Client: The target is an RNA methyltransferase from the Bacteroidota/Chlorobiota group: MAYDELFADRVANTLTGLGATYDTRKMMGGLVFMVRGNMCVGVATDKETGEHRLMARIGRAAEEATRSRPGQREMAFTGRKMKDFVFVYPEGTDREEDLTFWVQSALDFVAELPPK

The starting design is a 94-residue minibinder: DLSGKSDKELLFIFAYVIRELVAGDEDLKKDFDELFGALYYNREKVRRERDKYGAMQDFYQAVLDAAAEQDPENAEKIRQALEALDLLIERIRQ

The predicted pose of the binder on its target:
């Protein structure tokens, strides 16, 4: 298991504070929060730096609009960019208002998806 | 037309493409091996744990979409792999 439990608790509390009901699943080397059966956000530890990072499913438009926010990084695997997703590193999640921004953005996107 | 393919044929059409895409990432390989094993050996688990396998499906659909957009030469094969996964999951859930 490769995620920071305190950070996961912060994410869970943020989801609850925004009125979301969620489940969790161990995936992608970390913990993924599911909302209405859809991936919403996830947490994992970056294996190279040891930093916790947020994965946020915010959609293509929000990914593009948030590129200048501190800590936002593209999510890519083997050189392939995942346009609906971002990673957010601690400089973008350390403040509670910033973490809330990312989690709300993900909830907004997932709300448009069919429940599963 | 994939509708005439068996469930195993659909699985291997999907697996052939995704295996190369995840080869360089140990966490994604592990997730893929779990998904493949469930689809091949334990379809009741796929039905029962809908949220988990739905999340894996969503993720690998996103991976395949990104791959098709960035590789026009193989885009049709990649889109076919996406269709194969979708159809297979639909059949399992019926």
């Amino acid at each position: 298991m490769a995620y920071d439990e305190l950070f996961a608790d912060r994410v869970a509390n943020t989801l609850t504070g925004l009125g979301a009901t969620y489940d969790t699943r161990k995936m992608m080397g970390g913990l993924v929060f599911m909302v209405r059966g859809n991936m919403c956000v996830g947490v994992a530890t970056d294996k190279e730096t040891g930093e916790h990072r947020l994965m946020a499913r915010i959609g293509r438009a929000a990914e593009e609009a948030t590129r200048s926010r501190p800590g936002q990084r593209e999510m890519a695997f083997t050189g392939r960019k995942m346009k609906d997703f971002v990673f957010v590193y601690p400089e973008g999640t350390d403040r509670e208002e910033d973490l809330t921004f990312w989690v709300q953005s993900a909830l907004d996107f997932v709300a448009e998806l069919p429940p599963k | 037309d994939l509708s005439g393919k068996s469930d195993k044929e659909l699985l291997f059409i999907f697996a052939y493409v995704i295996r190369e895409l995840v080869a360089g990432d140990e966490d994604l390989k592990k997730d893929f091996d779990e998904l493949f094993g469930a689809l091949y050996y334990n379809r009741e688990k796929v039905r029962r744990e809908r949220d988990k396998y739905g999340a894996m499906q969503d993720f690998y659909q996103a991976v395949l979409d990104a791959a098709a957009e960035q590789d026009p030469e193989n885009a049709e094969k990649i889109r076919q792999a996406l269709e194969a996964l979708d159809l297979l999951i639909e059949r399992i859930r019926q």

Where do they meet?

Consultant: Every structure and binding outcome here is computed, not measured. The target offers a hydrophobic patch, including Met27, Met28, Met39, Phe77, Met82 and Phe85, bordered by lysines and arginines. The binder covers it mainly with helices 2 and 4.

Client: Does a mutant with A62L, E69I and Q70F outperform the starting design?

Consultant: No, it is predicted to do far worse. On binder helix 4, Ala62 rests against target Phe85, Glu69 forms a salt bridge with target Lys83, and Gln70 lies against target Arg80. The mutant cannot be placed reliably, so added bulk and lost charge are only suspects.

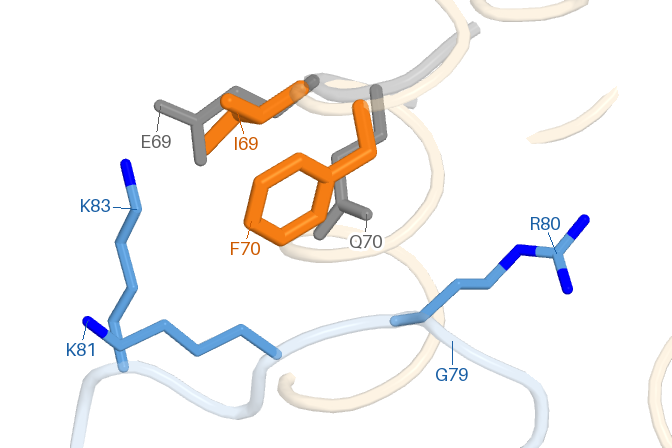
Q70F and E69I overlaid on the earlier pose near target Arg80 and Lys83, with old side chains gray, new ones orange and target residues blue. Here and below, any dashes link polar atoms that lie close in one sampled model; only those that persist from model to model count as bonds in the text.

Client: What does F59Y do to binding?

Consultant: Neutral, by prediction. Binder Phe59, on helix 4, nestles among target Met28, Met39 and Phe77. Tyrosine keeps the methionines but loses Phe77, and some packing elsewhere slips. The hydroxyl seems tolerated without adding anything.

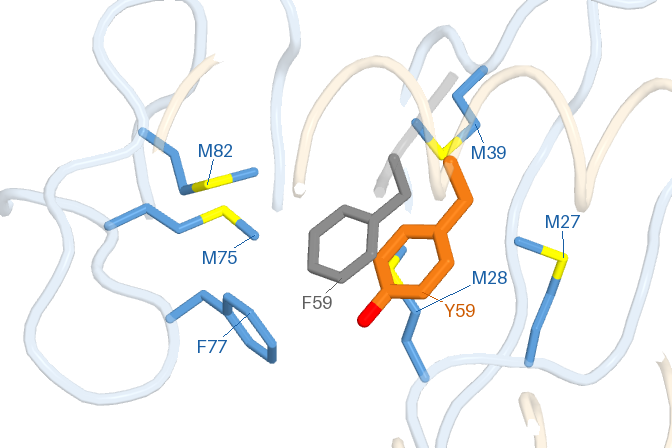
F59Y among target Met28, Met39 and Phe77.

Client: Would you expect K52R to help engagement?

Consultant: No, modelled engagement seems unaffected. Either side chain on helix 4 lies against target Arg25. Arginine adds a hydrogen bond to the backbone of target Lys26, to no evident benefit.

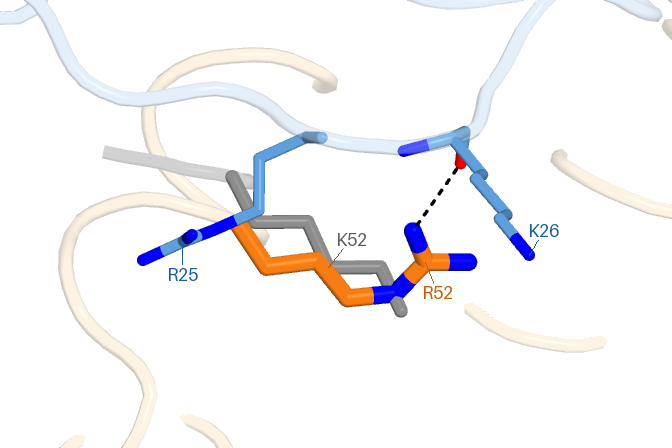
K52R beside target Arg25 and Lys26.

Client: Would switching to E69D improve our hit?

Consultant: No, it is predicted to be a lateral change. Aspartate loses the packing against target Lys83 but retains the salt bridge, suggesting that a shorter acid suffices.

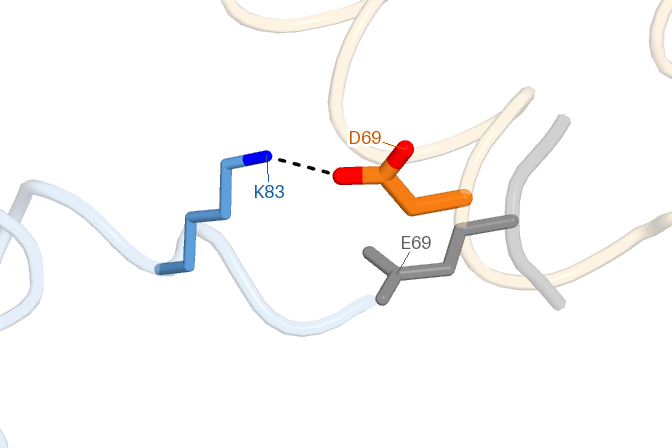
E69D beside target Lys83.

Client: Is it fair to say that D25V with D31N beats the starting design?

Consultant: No, it falls far behind in the predictions. Binder Asp31, on helix 2, touches target Met27 and hydrogen bonds to the backbone of target Met28, while the binder's loop residue Asp25 grazes target Phe77. Both acids go at once and no dependable pose emerges, so neither edit can be singled out.

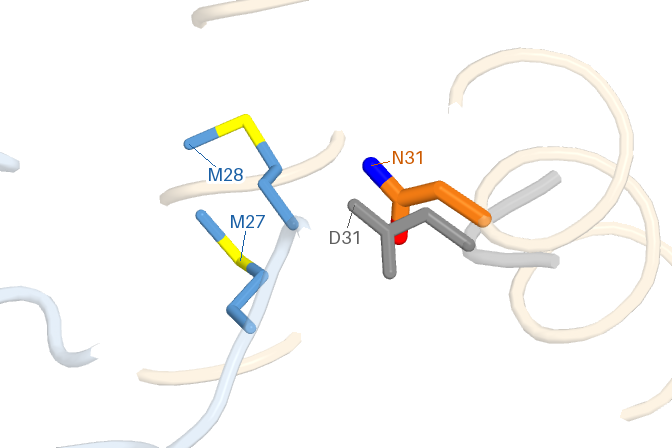
D31N near target Met27 and Met28.

Client: What is the effect of D25S with D31L?

Consultant: Negative, as computed. Leucine's side chain cannot replace the hydrogen bond from binder Asp31 to target Met28. That may matter, but position 25 changes too, and the mutant's placement is uncertain.

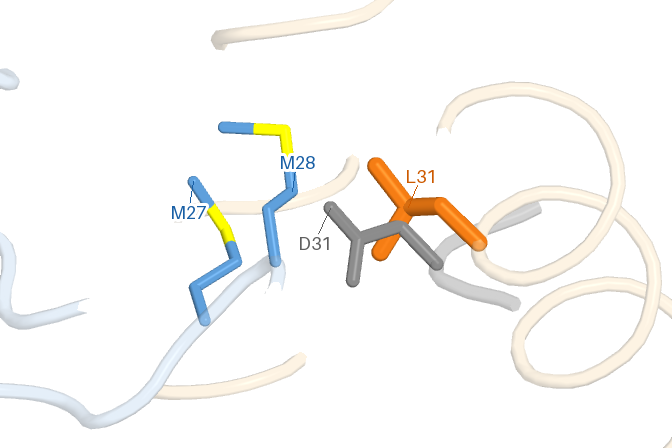
D31L near target Met27 and Met28.

Client: Should A66W with E69K help the binder engage?

Consultant: No, it is expected to hinder engagement severely. Binder Ala66, on helix 4, just brushes target Arg80, Lys81 and Met82. Tryptophan may crowd them, while lysine at 69 would face target Lys83 with a like charge. Without a trustworthy pose, both explanations remain guesses.

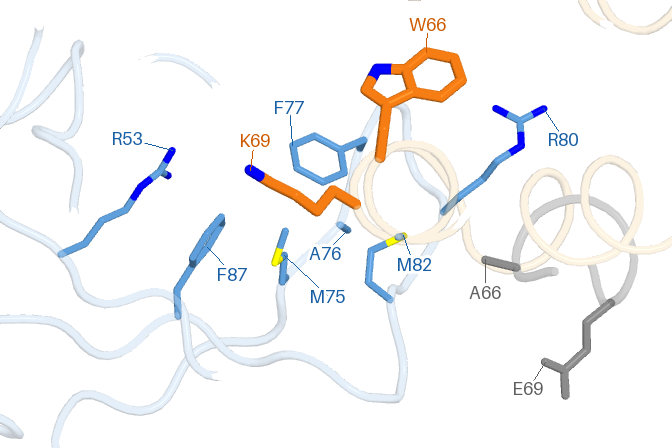
E69K and A66W overlaid on the earlier pose near target Phe77, Arg80 and Met82.

Client: Would adopting D51S improve the hit?

Consultant: Yes, a predicted improvement. Binder Asp51, on helix 4, pairs with target Arg25 but also sits near the negative target Asp23. Serine hydrogen bonds to Arg25 and presumably relieves that repulsion, so a salt bridge can be worth trading away. D51S is carried forward.

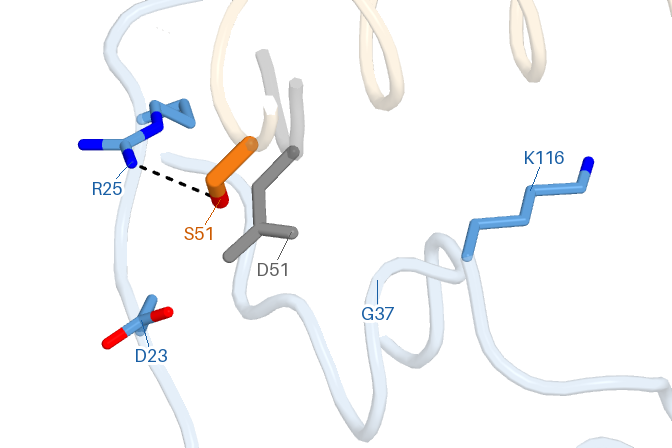
D51S beside target Asp23 and Arg25.

Client: Does adding D58W, F59V and E69W outperform the best design so far?

Consultant: No, it is computed to underperform badly. On helix 4, binder Asp58 bridges to target Arg57 and Lys116 and hydrogen bonds to the backbone of target Met39. Binder Phe59 covers the hydrophobic patch, and Glu69 pairs with target Arg60 and Lys83. Removing both acids and shrinking the ring plausibly undoes much of this, though the mutant has no reliable pose.

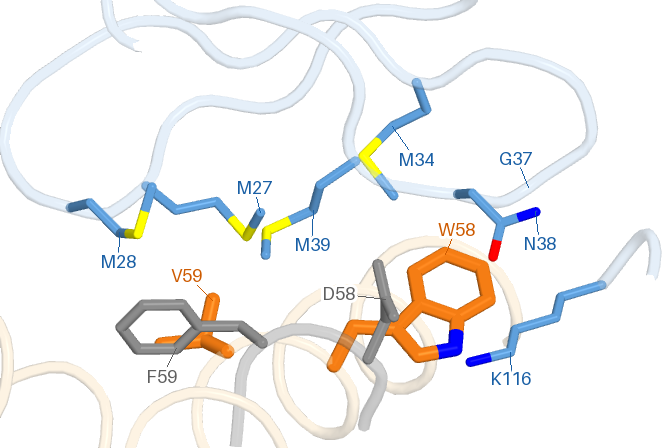
D58W and F59V near target Met28, Met39 and Lys116.

Client: How do A67E and N74E affect binding?

Consultant: Positively, by prediction. On helix 4, binder Ala67 hardly reaches target Arg80, whereas glutamate forms a salt bridge with it. Binder Glu74, on helix 5, newly skims the same arginine. The added negative charge apparently outweighs losses elsewhere, including the bridge from binder Glu69 to target Lys83. Both edits stay, their separate shares unknown.

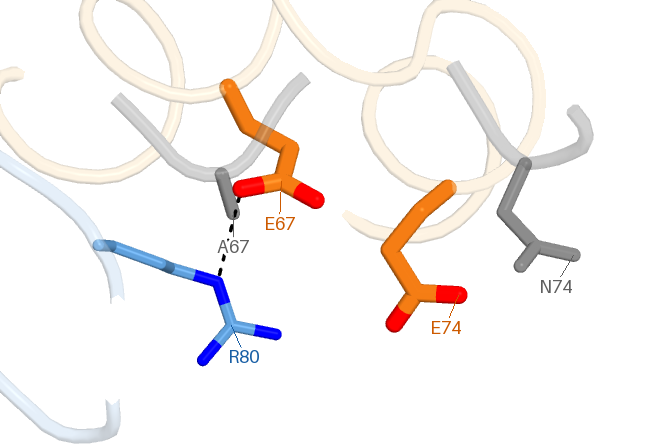
A67E and N74E around target Arg80.

Client: Would you expect A62V to help?

Consultant: No, it is predicted to hinder engagement. Valine retains alanine's contact with target Phe85 and adds target Met39, so the contacts don't explain the decline. A beta-branched side chain may suit this helix poorly or take up too much room.

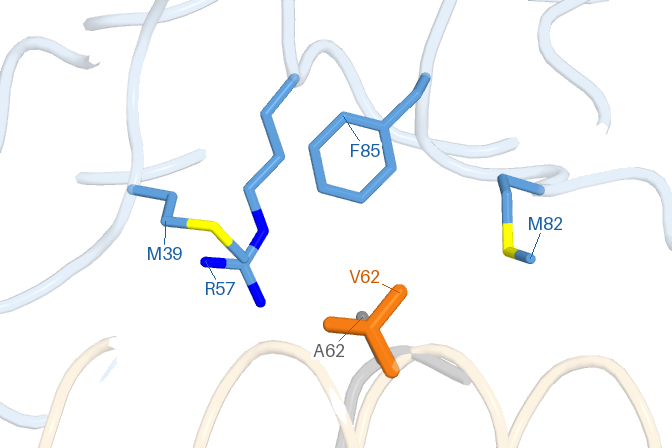
A62V beside target Met39 and Phe85.

Client: Would moving to D25E, F59I and Q70E be an improvement?

Consultant: No, a computed setback. Binder Glu25 now reaches target Phe77 and Thr78, hydrogen bonding to the latter's backbone. However, binder Ile59 loses Phe77, and position 70 gives up its faint touch on target Lys81. Packing against target Arg80 and Met82 also thins, so the losses may outweigh the gain.

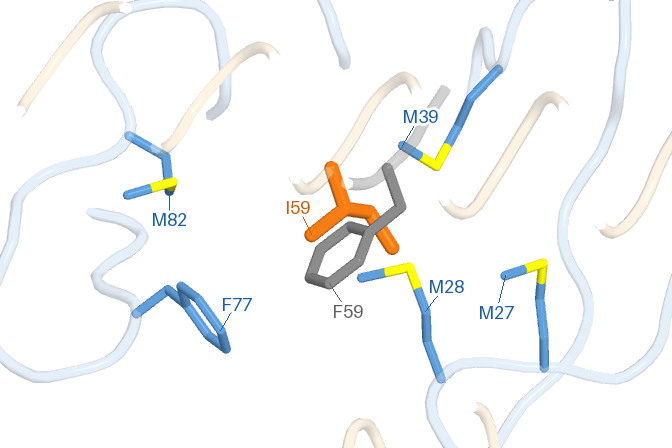
F59I near target Met28, Met39 and Phe77.

Client: Does D25E with L82V beat the best design so far?

Consultant: No, it is predicted to underperform. Binder Glu25 again meets target Phe77 and the Thr78 backbone. Binder position 82, on helix 5, has no lasting target contact either way, yet binder Val63 loses target Met82. The smaller valine might disturb the binder's own packing.

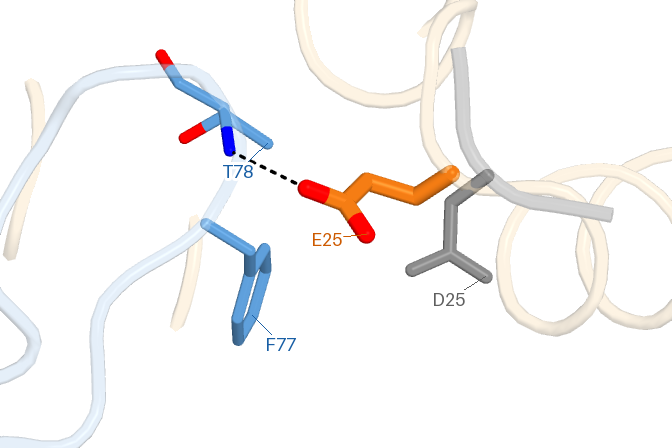
D25E beside target Phe77 and Thr78.

Client: What is the effect of D25E, K52L and F59I together?

Consultant: Positive, in the predictions. Binder Glu25 makes its hydrogen bond to target Thr78, and Ile59 now touches target Phe85 as well as Met28, Met39 and Phe77. Binder Leu52 settles against target Arg25, which lysine only grazed, and binder Glu34 and Glu49 gain salt bridges to that arginine.

Since D25E and F59I fare worse when accompanied by Q70E instead, removing the positive charge beside Arg25 plausibly helps, though K52L is never tried alone. All three edits are kept.

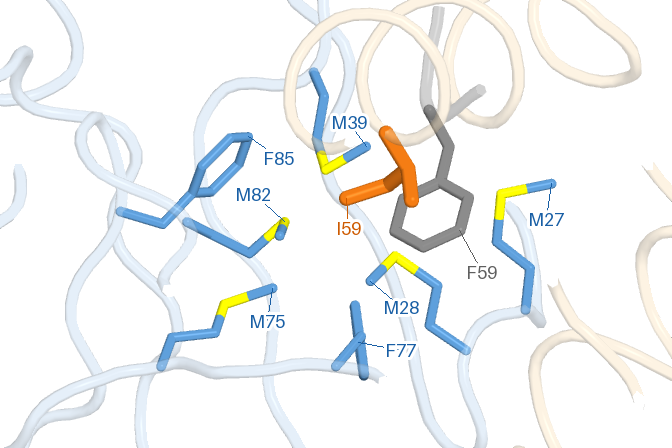
F59I among target Met28, Met39, Phe77 and Phe85.

Client: Should G54S help engagement?

Consultant: Yes, it is expected to help. Binder Gly54, on helix 4, sits loosely by target Met34, Gly37 and Lys116. With serine, the binder backbone there hydrogen bonds to Lys116. Replacing flexible glycine may also steady the helix. G54S joins the design.

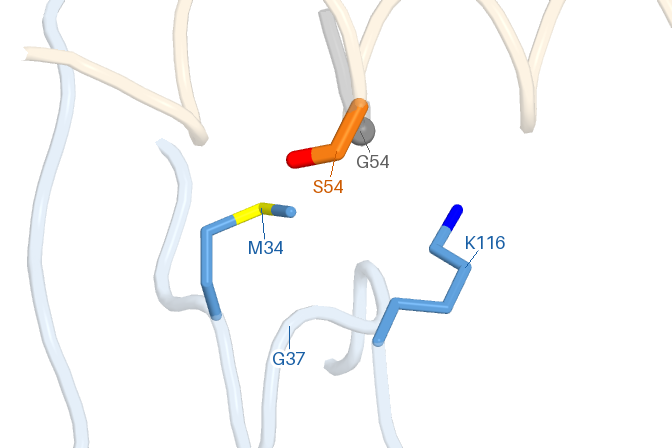
G54S near target Met34, Gly37 and Lys116.

Client: Would adding Q70E alone improve our hit?

Consultant: No, the prediction is a sideways move. Neither side chain holds a contact with the target, which probably explains the indifference, although binder Ala62 regains target Phe85.

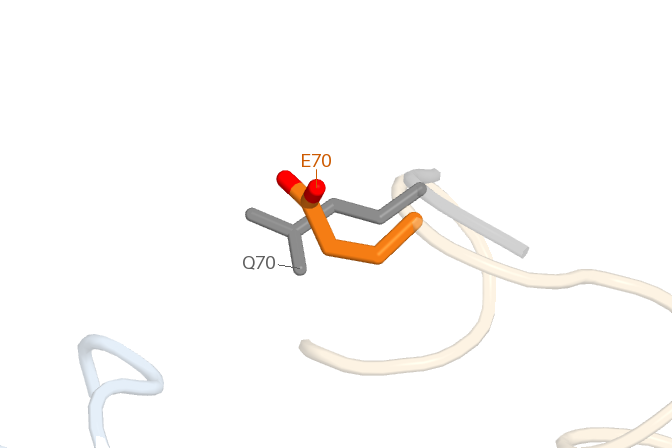
Q70E, with no target residue near enough to draw.

Client: Does A55M with E67W outperform the best design so far?

Consultant: No, its predicted binding is far poorer. On helix 4, binder Ala55 fits against target Met27 and Met34, and methionine trades Met34 for Met39. Binder Trp67 lies on target Arg80 without the salt bridge, though binder Asp71 picks one up. The hydrogen bond from binder Ser54 disappears, as does Ile59's contact with target Phe85. Crowding, lost charge or both could be responsible.

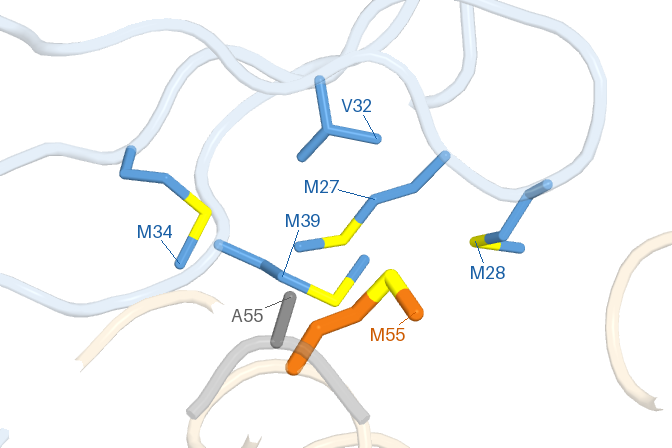
A55M among target Met27, Met34 and Met39.

Client: Would you expect D27E to help?

Consultant: No, computed engagement looks about the same. Either acid on helix 2 rests against target Met28 and Gly29 and pairs with target Lys47, so the extra length seems unimportant.

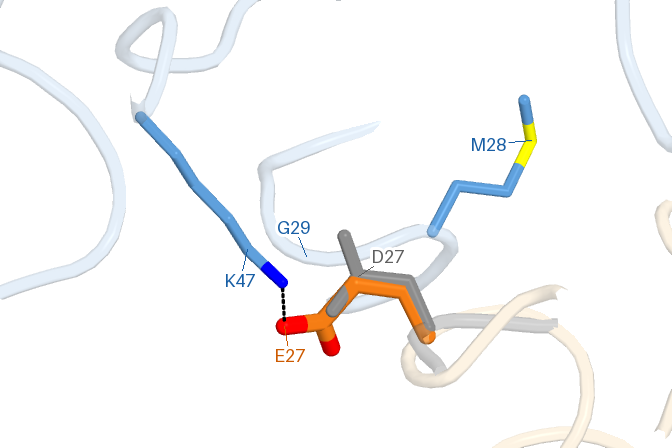
D27E beside target Met28, Gly29 and Lys47.

Client: Would swapping in A55G, V63I and Q70E improve things?

Consultant: No, it is a lateral change by prediction. Glycine loosens the contact with target Met27 and Met34, isoleucine on helix 4 touches target Met82 as valine does, and binder Glu70 remains unengaged. Binder Ser51 loses its hydrogen bond and Ile59 loses target Phe85. The contacts don't reveal why this costs so little.

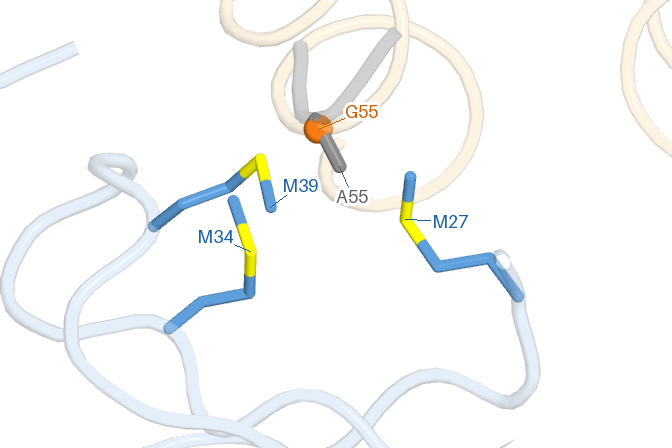
A55G near target Met27, Met34 and Met39.

Client: Which design is best overall?

Consultant: The one carrying D25E, D51S, K52L, G54S, F59I, A67E and N74E. It is predicted to bind far better than the start, with a confidently modelled interface. Its sequence is: DLSGKSDKELLFIFAYVIRELVAGEEDLKKDFDELFGALYYNREKVRRERSLYSAMQDIYQAVLDAEAEQDPEEAEKIRQALEALDLLIERIRQ

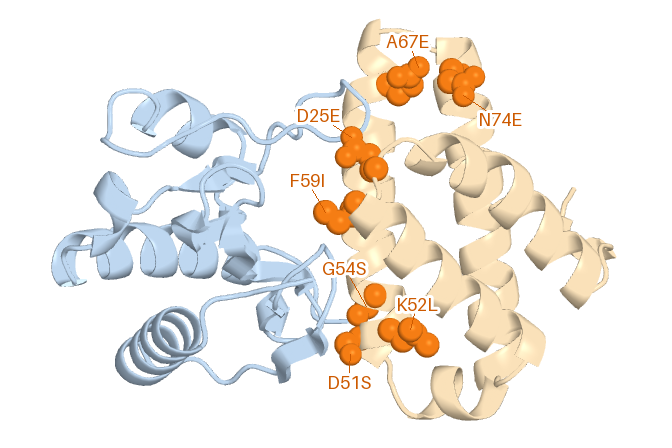
The final complex, with the target pale blue, the binder pale orange and side chains that differ from the start as orange spheres.

Client: What does this target want from a binder?

Consultant: The predictions favor a compact hydrophobic center. Binder Leu28, Ala55, Met56, Ile59 and Val63 cover the target's methionines and phenylalanines. Position 59 accepts phenylalanine or tyrosine, while isoleucine's result depends on the accompanying edits. Alanine is preferred at 62, and serine over glycine at 54.

Around that center, they favor acids facing the target's basic rim. Binder Glu26 and Asp27 meet target Lys47, Asp58 meets target Arg57 and Lys116, Glu67 meets target Arg80, and Glu69 meets target Arg60 and Lys83. Either acid serves at 27 and 69. Binder Asp31 and Glu25 hydrogen bond to the target backbone, although D25E appears in losing mutants too. Near target Arg25, with target Asp23 close by, the favored arrangement is neutral binder Ser51 and Leu52, leaving the salt bridges to binder Glu34 and Glu49.

The predictions discourage replacing the binder's acids at 31, 58, 67 and 69 with uncharged or positive residues, and adding bulk at 55, 62 or 66. Of those warnings, only the one at 62 rests on a single edit, and it also shows that an extra contact need not mean better predicted binding.